# Design review: a minibinder against a bacterial transcriptional activator

Target sequence: MRRDADGAEKYRIGELAAAAGVTKRTVDYYTNLGLLTPDRSCSNYRYYDEAALKRLKFIMDCKQQRLALSDIKERLENQFPSSTVNDDEIGSLTTEIDHVNDNISVIINRLKRLNPDERKILKSRLSPEKMTVIQSFLLLL

Starting binder sequence: SRLERIAMSLTRRLKALAALLIEAVMSDEAGDGGQPPDDGARLAGEFAEFIRVIRASLRFVRRVRAQQ

The target was a bacterial transcriptional activator, possibly a single domain of it. Its mostly helical site offered a long hydrophobic surface, including Ile97, Val100, Ile104, Leu111, Ile134 and Phe137, with charged residues such as Asp98 and Arg110 alongside. The 68-residue binder lay against it as two helices joined by a loop. All structures and binding effects described here were predicted by computation, and none was measured.

## The first helix

The first mutant had tyrosine in place of the binder's Leu14, which rested against target Ile97 and Phe137. With this substitution applied, binding was expected to weaken relative to the start. No reliable bound arrangement emerged, but a larger, hydroxyl-bearing ring may have fitted poorly between these hydrophobic residues.

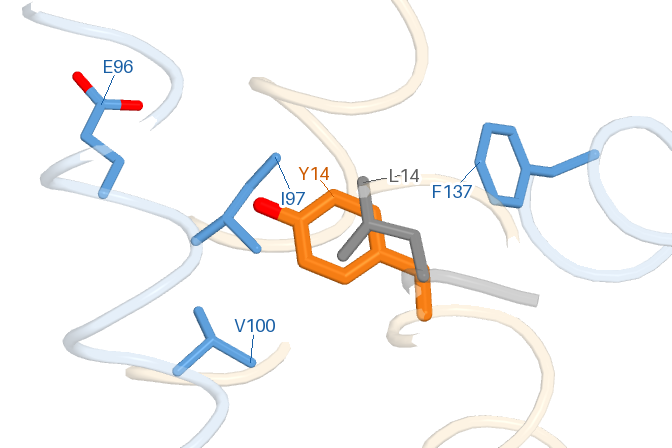
Tyrosine (orange) in place of Leu14 (gray), overlaid on the earlier pose, with target Glu96, Ile97, Val100 and Phe137 in blue. Throughout, dashed lines are the polar contacts of just the one model drawn; the description keeps to bonds found in a majority of the models.

Glycine in place of Ile22 removed a side chain that touched target Ile134 and Leu138. Compared with the running best, still the starting design, it was predicted to reduce affinity. The complex could not be modelled with confidence; lost packing and a more flexible helix were both plausible causes.

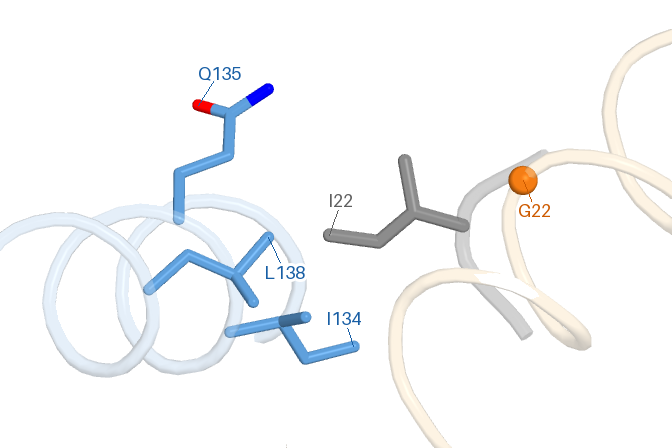
Glycine in place of Ile22, overlaid on the earlier pose, with target Ile134, Gln135 and Leu138.

Asparagine went in place of Lys15, which lay against target Leu138 and Leu141. Relative to the running best, predicted binding deteriorated. The mutant's placement was uncertain, though asparagine may have been too short to reproduce the packing of lysine's hydrocarbon stem.

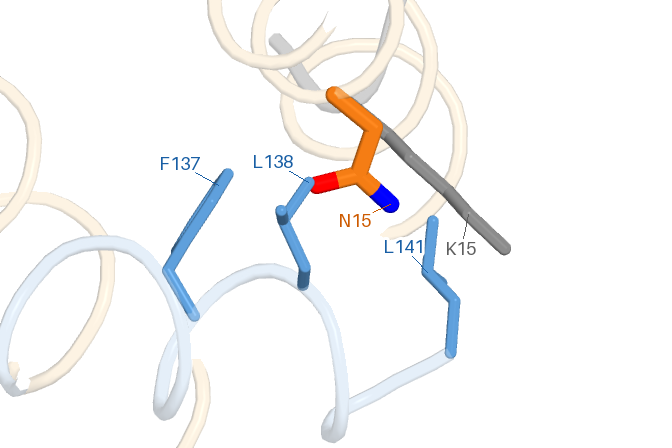
Asparagine in place of Lys15, with target Phe137, Leu138 and Leu141.

Lysine in place of Leu10 put a charge where the binder had met target Leu93 and Ile97. With this change, modelled binding was far better, and the mutant became the running best. Lys10 touched target Thr94, formed a salt bridge with Asp98 and made a backbone hydrogen bond to Asn101. The new charge pair probably helped, although the binder's Arg13 lost its own bridge to that aspartate. Binder Leu3 and Glu4 also reached target Ile90, suggesting a wider adjustment.

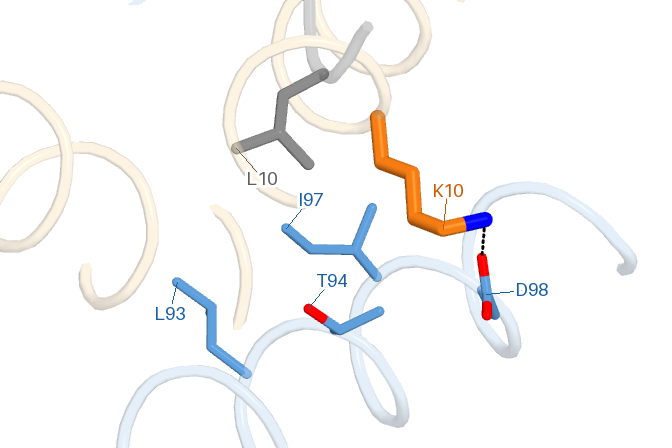
Lysine in place of Leu10, with target Leu93, Thr94, Ile97 and Asp98.

## The second helix and the shared hydrophobic face

Isoleucine was tried in place of Phe50, which contacted target Val100, Ile104 and Ile134. Once applied, it was expected to strengthen binding, and it was carried forward. Ile50 kept the first two partners and exchanged Ile134 for Ile107, so a compact, branched side chain apparently suited this face of the target helix.

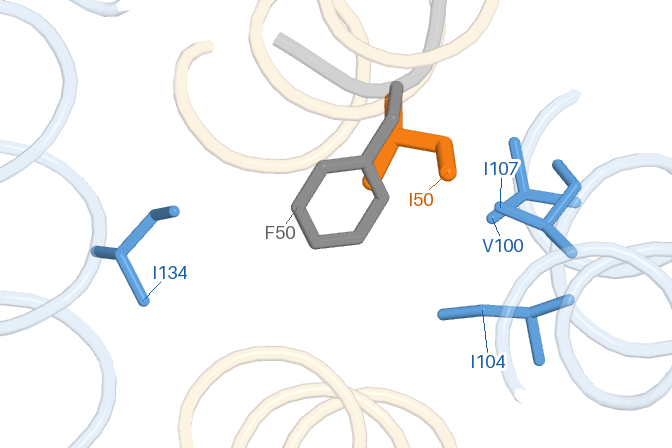
Isoleucine in place of Phe50, with target Val100, Ile104, Ile107 and Ile134.

Near the binder's C-terminus, methionine went in place of Gln67, which hydrogen-bonded to the backbone of target Ser83. It was predicted to preserve affinity and was not adopted. Met67 leaned on the same serine without that bond, suggesting that the bond was dispensable.

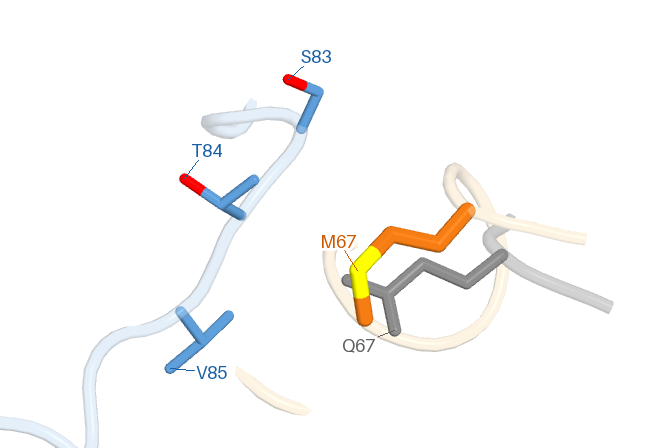
Methionine in place of Gln67, with target Ser83, Thr84 and Val85.

One mutant combined tyrosine in place of Val25, tyrosine in place of Ile54 and tryptophan in place of Arg65. The original residues touched target Leu111, Phe137 and Leu140, respectively, and the arginine also bonded to its partner's backbone. Against the running best, predicted binding deteriorated sharply. No dependable pose was obtained; three large rings may have crowded the interface, but none could be blamed individually.

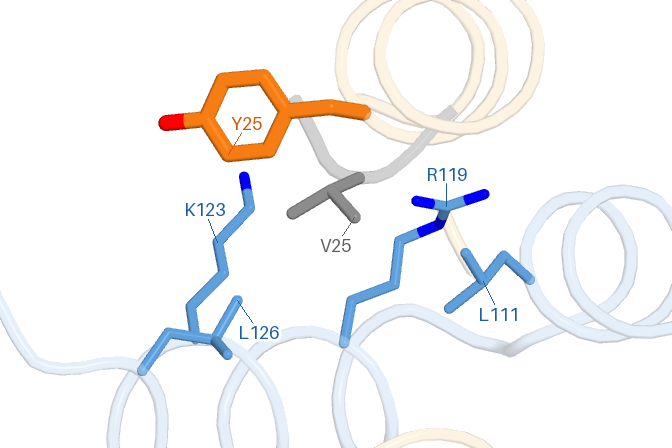
Tyrosine in place of Val25, overlaid on the earlier pose, with target Leu111, Arg119, Lys123 and Leu126.

Methionine in place of Ile50 revisited the contact with target Val100, Ile104 and Ile107. With this substitution made, binding was expected to be poorer. Met50 lost Ile107, and binder Leu21 lost target Ile104. Since phenylalanine had also missed Ile107, that contact may explain isoleucine's advantage over both.

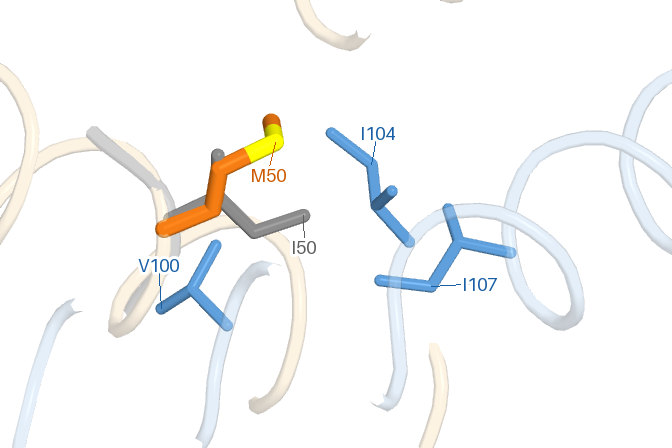
Methionine in place of Ile50, with target Val100, Ile104 and Ile107.

Isoleucine in place of Leu21 came with aspartate in place of Gly31 and valine in place of Ala56. Leu21 had covered target Ile104, Ile108 and Leu111, the loop's Gly31 had shared a backbone hydrogen bond with target Leu114, and Ala56 had grazed target Leu93. Applied together, the substitutions were expected to weaken binding. Val56 settled against Leu93, but Ile21 kept only Leu111 and Asp31 had no stable partner. Either loss could have outweighed the added packing.

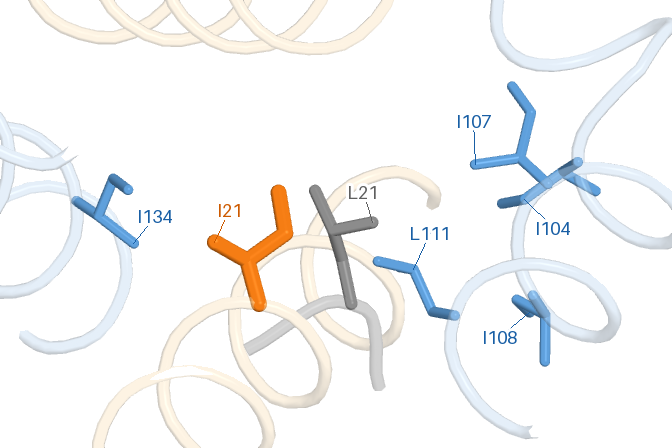
Isoleucine in place of Leu21, with target Ile104, Ile107, Ile108, Leu111 and Ile134.

Another mutant had valine in place of Lys15, leucine in place of Ile51 and alanine in place of Arg62. Lys15 had contacted target Phe137, Leu138 and Leu141, hydrogen-bonding to both leucine backbones. Ile51 had met target Lys130 and Ile134, while Arg62 had only brushed Ser136 and Leu140. Compared with the running best, the set was predicted to reduce affinity. Val15 and Leu51 kept their packing partners, but the hydrogen bonds disappeared and Ala62 made no lasting contact. Two salt bridges elsewhere also broke, so lost polar contacts were a plausible cause.

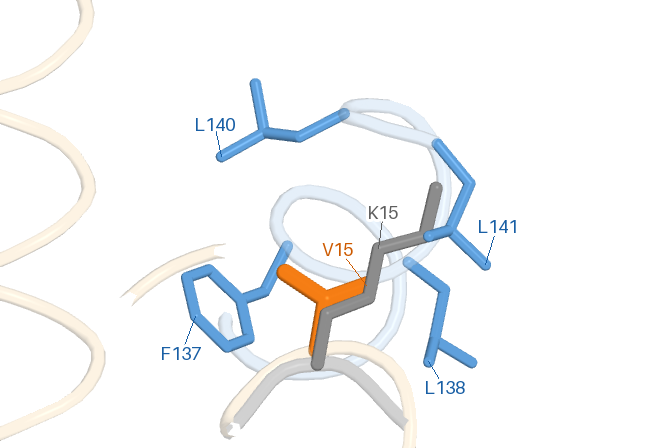
Valine in place of Lys15, with target Phe137, Leu138, Leu140 and Leu141.

## The binder's loop and the target's C-terminal region

Glycine went in place of Asp38, a loop residue with no consistent target contact. Relative to the running best, predicted binding improved, and Gly38 was kept. The backbones of binder Gly38 and Gly40 both hydrogen-bonded to target Glu118. Removing a negative charge and freeing the backbone probably let the loop approach this glutamate.

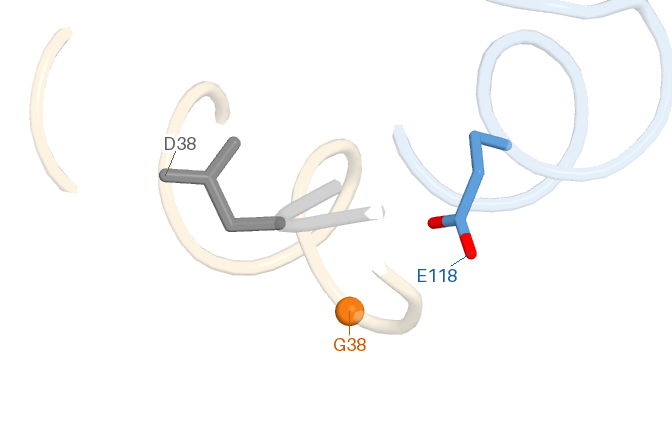
Glycine in place of Asp38, with the earlier binder overlaid on the new pose beside target Glu118.

Isoleucine in place of Leu58 altered a second-helix contact with target Ser136, Phe137 and Leu140. With this change, binding was expected to be comparable, and the running best stood. Ile58 lost Ser136 but retained both hydrophobic partners, which seemed sufficient.

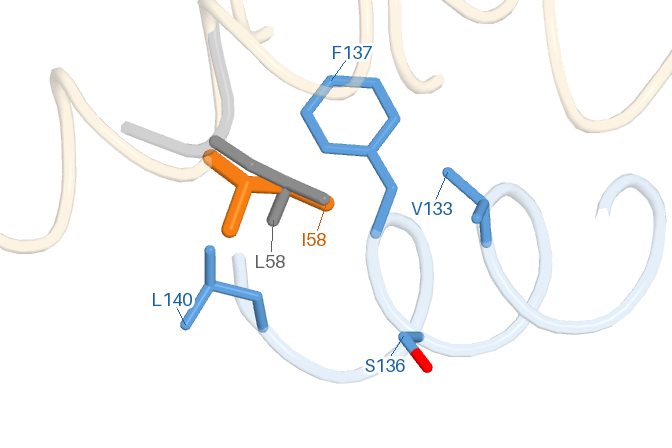
Isoleucine in place of Leu58, with target Val133, Ser136, Phe137 and Leu140.

Glycine in place of Ala30 trimmed a loop residue that skimmed target Leu114 and Pro116. When it was applied, modelled binding persisted essentially unchanged, so alanine stayed. Gly30 only brushed target Leu114 and Arg119, suggesting that the methyl group had contributed little.

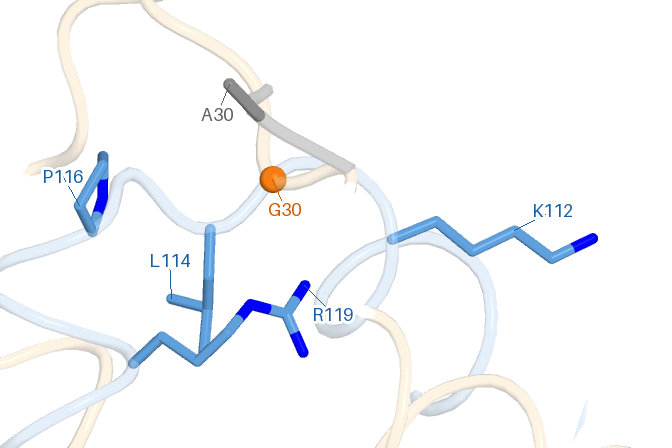
Glycine in place of Ala30, with target Lys112, Leu114, Pro116 and Arg119.

Tyrosine in place of Ile22 was combined with glutamate in place of Asp39 and valine in place of Phe47. On the target, Ile22 had touched Met131 and Ile134; Asp39 had engaged Arg110, Leu114 and Glu118; and Phe47 had met Leu126 and Ile134. The combination was predicted to enhance affinity and became the running best. Tyr22 added packing and a hydrogen bond to target Gln135, Glu39 kept the salt bridge to Arg110, and Val47 lay against target Leu111 and Leu126. Binder Val25 and Met26 also reached target Met131. Broader coverage there may have helped, but no substitution was tested alone.

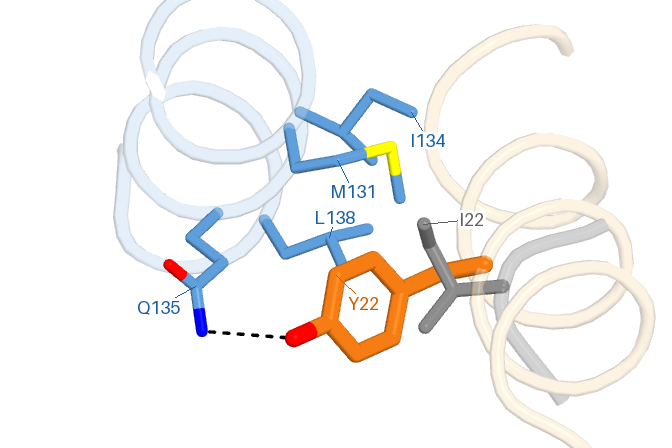
Tyrosine in place of Ile22, with target Met131, Ile134, Gln135 and Leu138.

## The patch around target Ile108

Serine went in place of Leu21, a first-helix residue then resting on target Ile104 and Ile108. Relative to the running best, computed binding deteriorated. Ser21 made only glancing contact with them and with Leu111, and was probably too small and polar for the patch.

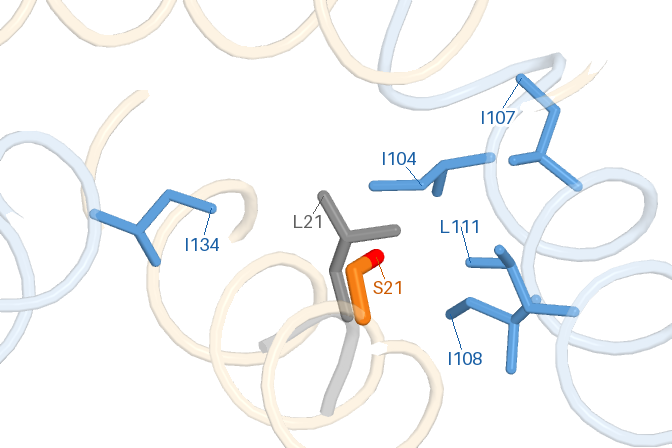
Serine in place of Leu21, with target Ile104, Ile107, Ile108, Leu111 and Ile134.

Tryptophan in place of Leu21 presented a large ring to the same two isoleucines. With it, binding was expected to be poorer. Trp21 kept both and added target Ile134, but binder Ala19, Val25 and Ala44 each lost a contact. Its bulk may have displaced other parts of the interface.

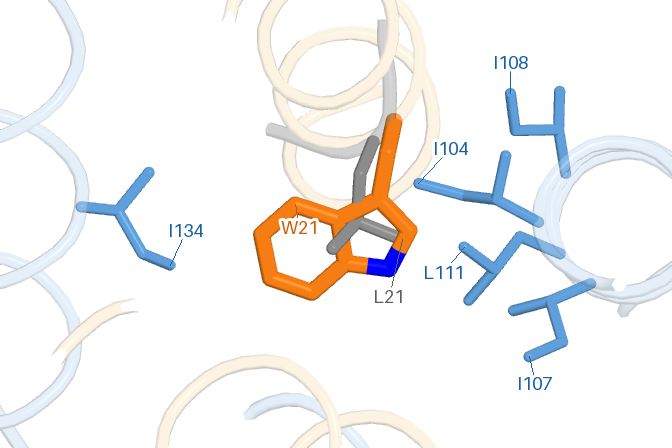
Tryptophan in place of Leu21, with target Ile104, Ile107, Ile108, Leu111 and Ile134.

Lysine in place of Leu20 came with phenylalanine in place of Tyr22 and threonine in place of Ser27. Leu20 had grazed target Ile108, Tyr22 had hydrogen-bonded to Gln135, and Ser27 had made a backbone hydrogen bond to target Lys123. The set was predicted to preserve affinity and was not adopted. Contacts persisted except for the tyrosine's hydrogen bond, suggesting that its hydroxyl was not essential.

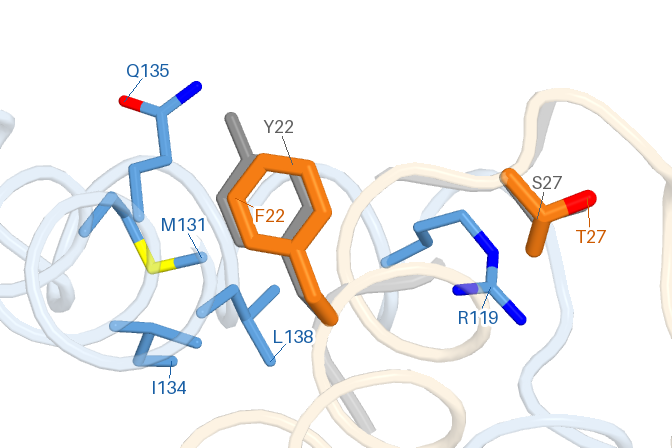
Phenylalanine in place of Tyr22 and threonine in place of Ser27, with target Arg119, Met131, Ile134, Gln135 and Leu138.

Serine in place of Leu20 changed only the residue that skirted target Ile108. With this substitution made, predicted binding was comparable, and leucine stayed. Ser20 touched Ile108 just as lightly, consistent with a tolerant position at the rim.

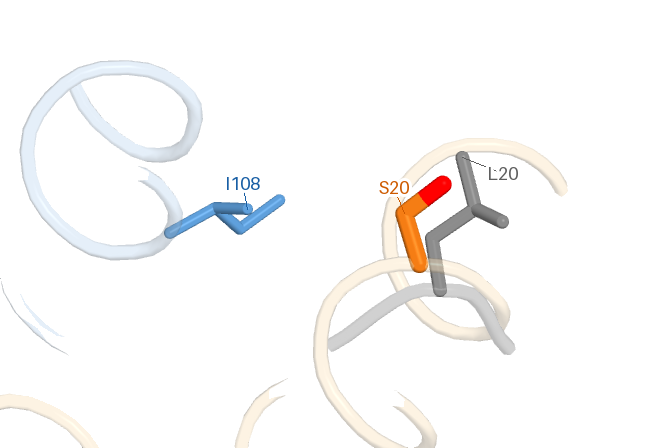
Serine in place of Leu20, with target Ile108.

## The whole interface

The best design overall carried Lys10, Tyr22, Gly38, Glu39, Val47 and Ile50. Its interface was modelled with confidence, and its predicted binding was far better than that of the start.

Its sequence: SRLERIAMSKTRRLKALAALLYEAVMSDEAGDGGQPPGEGARLAGEVAEIIRVIRASLRFVRRVRAQQ

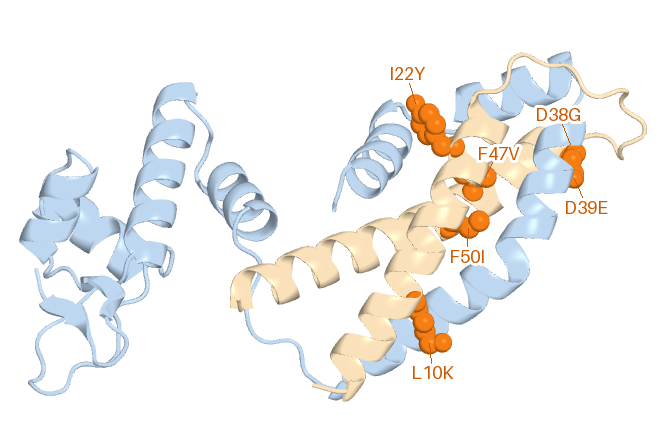
The final complex, with the target pale blue, the binder pale orange and side chains that differ from the start as orange spheres.

The predictions favored medium-sized hydrophobic side chains at the binder's central contacts: Leu14 against target Ile97 and Phe137, Leu21 against Ile104 and Ile108, and Ile50 against Val100, Ile104 and Ile107. Binder position 22 appeared to need a substantial side chain beside target Met131 and Ile134, and accepted tyrosine or phenylalanine alongside Glu39 and Val47.

Around that core, they favored Lys10 paired with target Asp98, Lys15 reaching the target's C-terminal backbone, and Gly38 beside target Glu118. Binder positions 20, 30, 58 and 67 tolerated the substitutions tried. The predictions argued against tyrosine at 14, shorter residues at 15, much smaller or larger residues at 21, glycine at 22, methionine at 50, and large aromatics introduced together at 25, 54 and 65.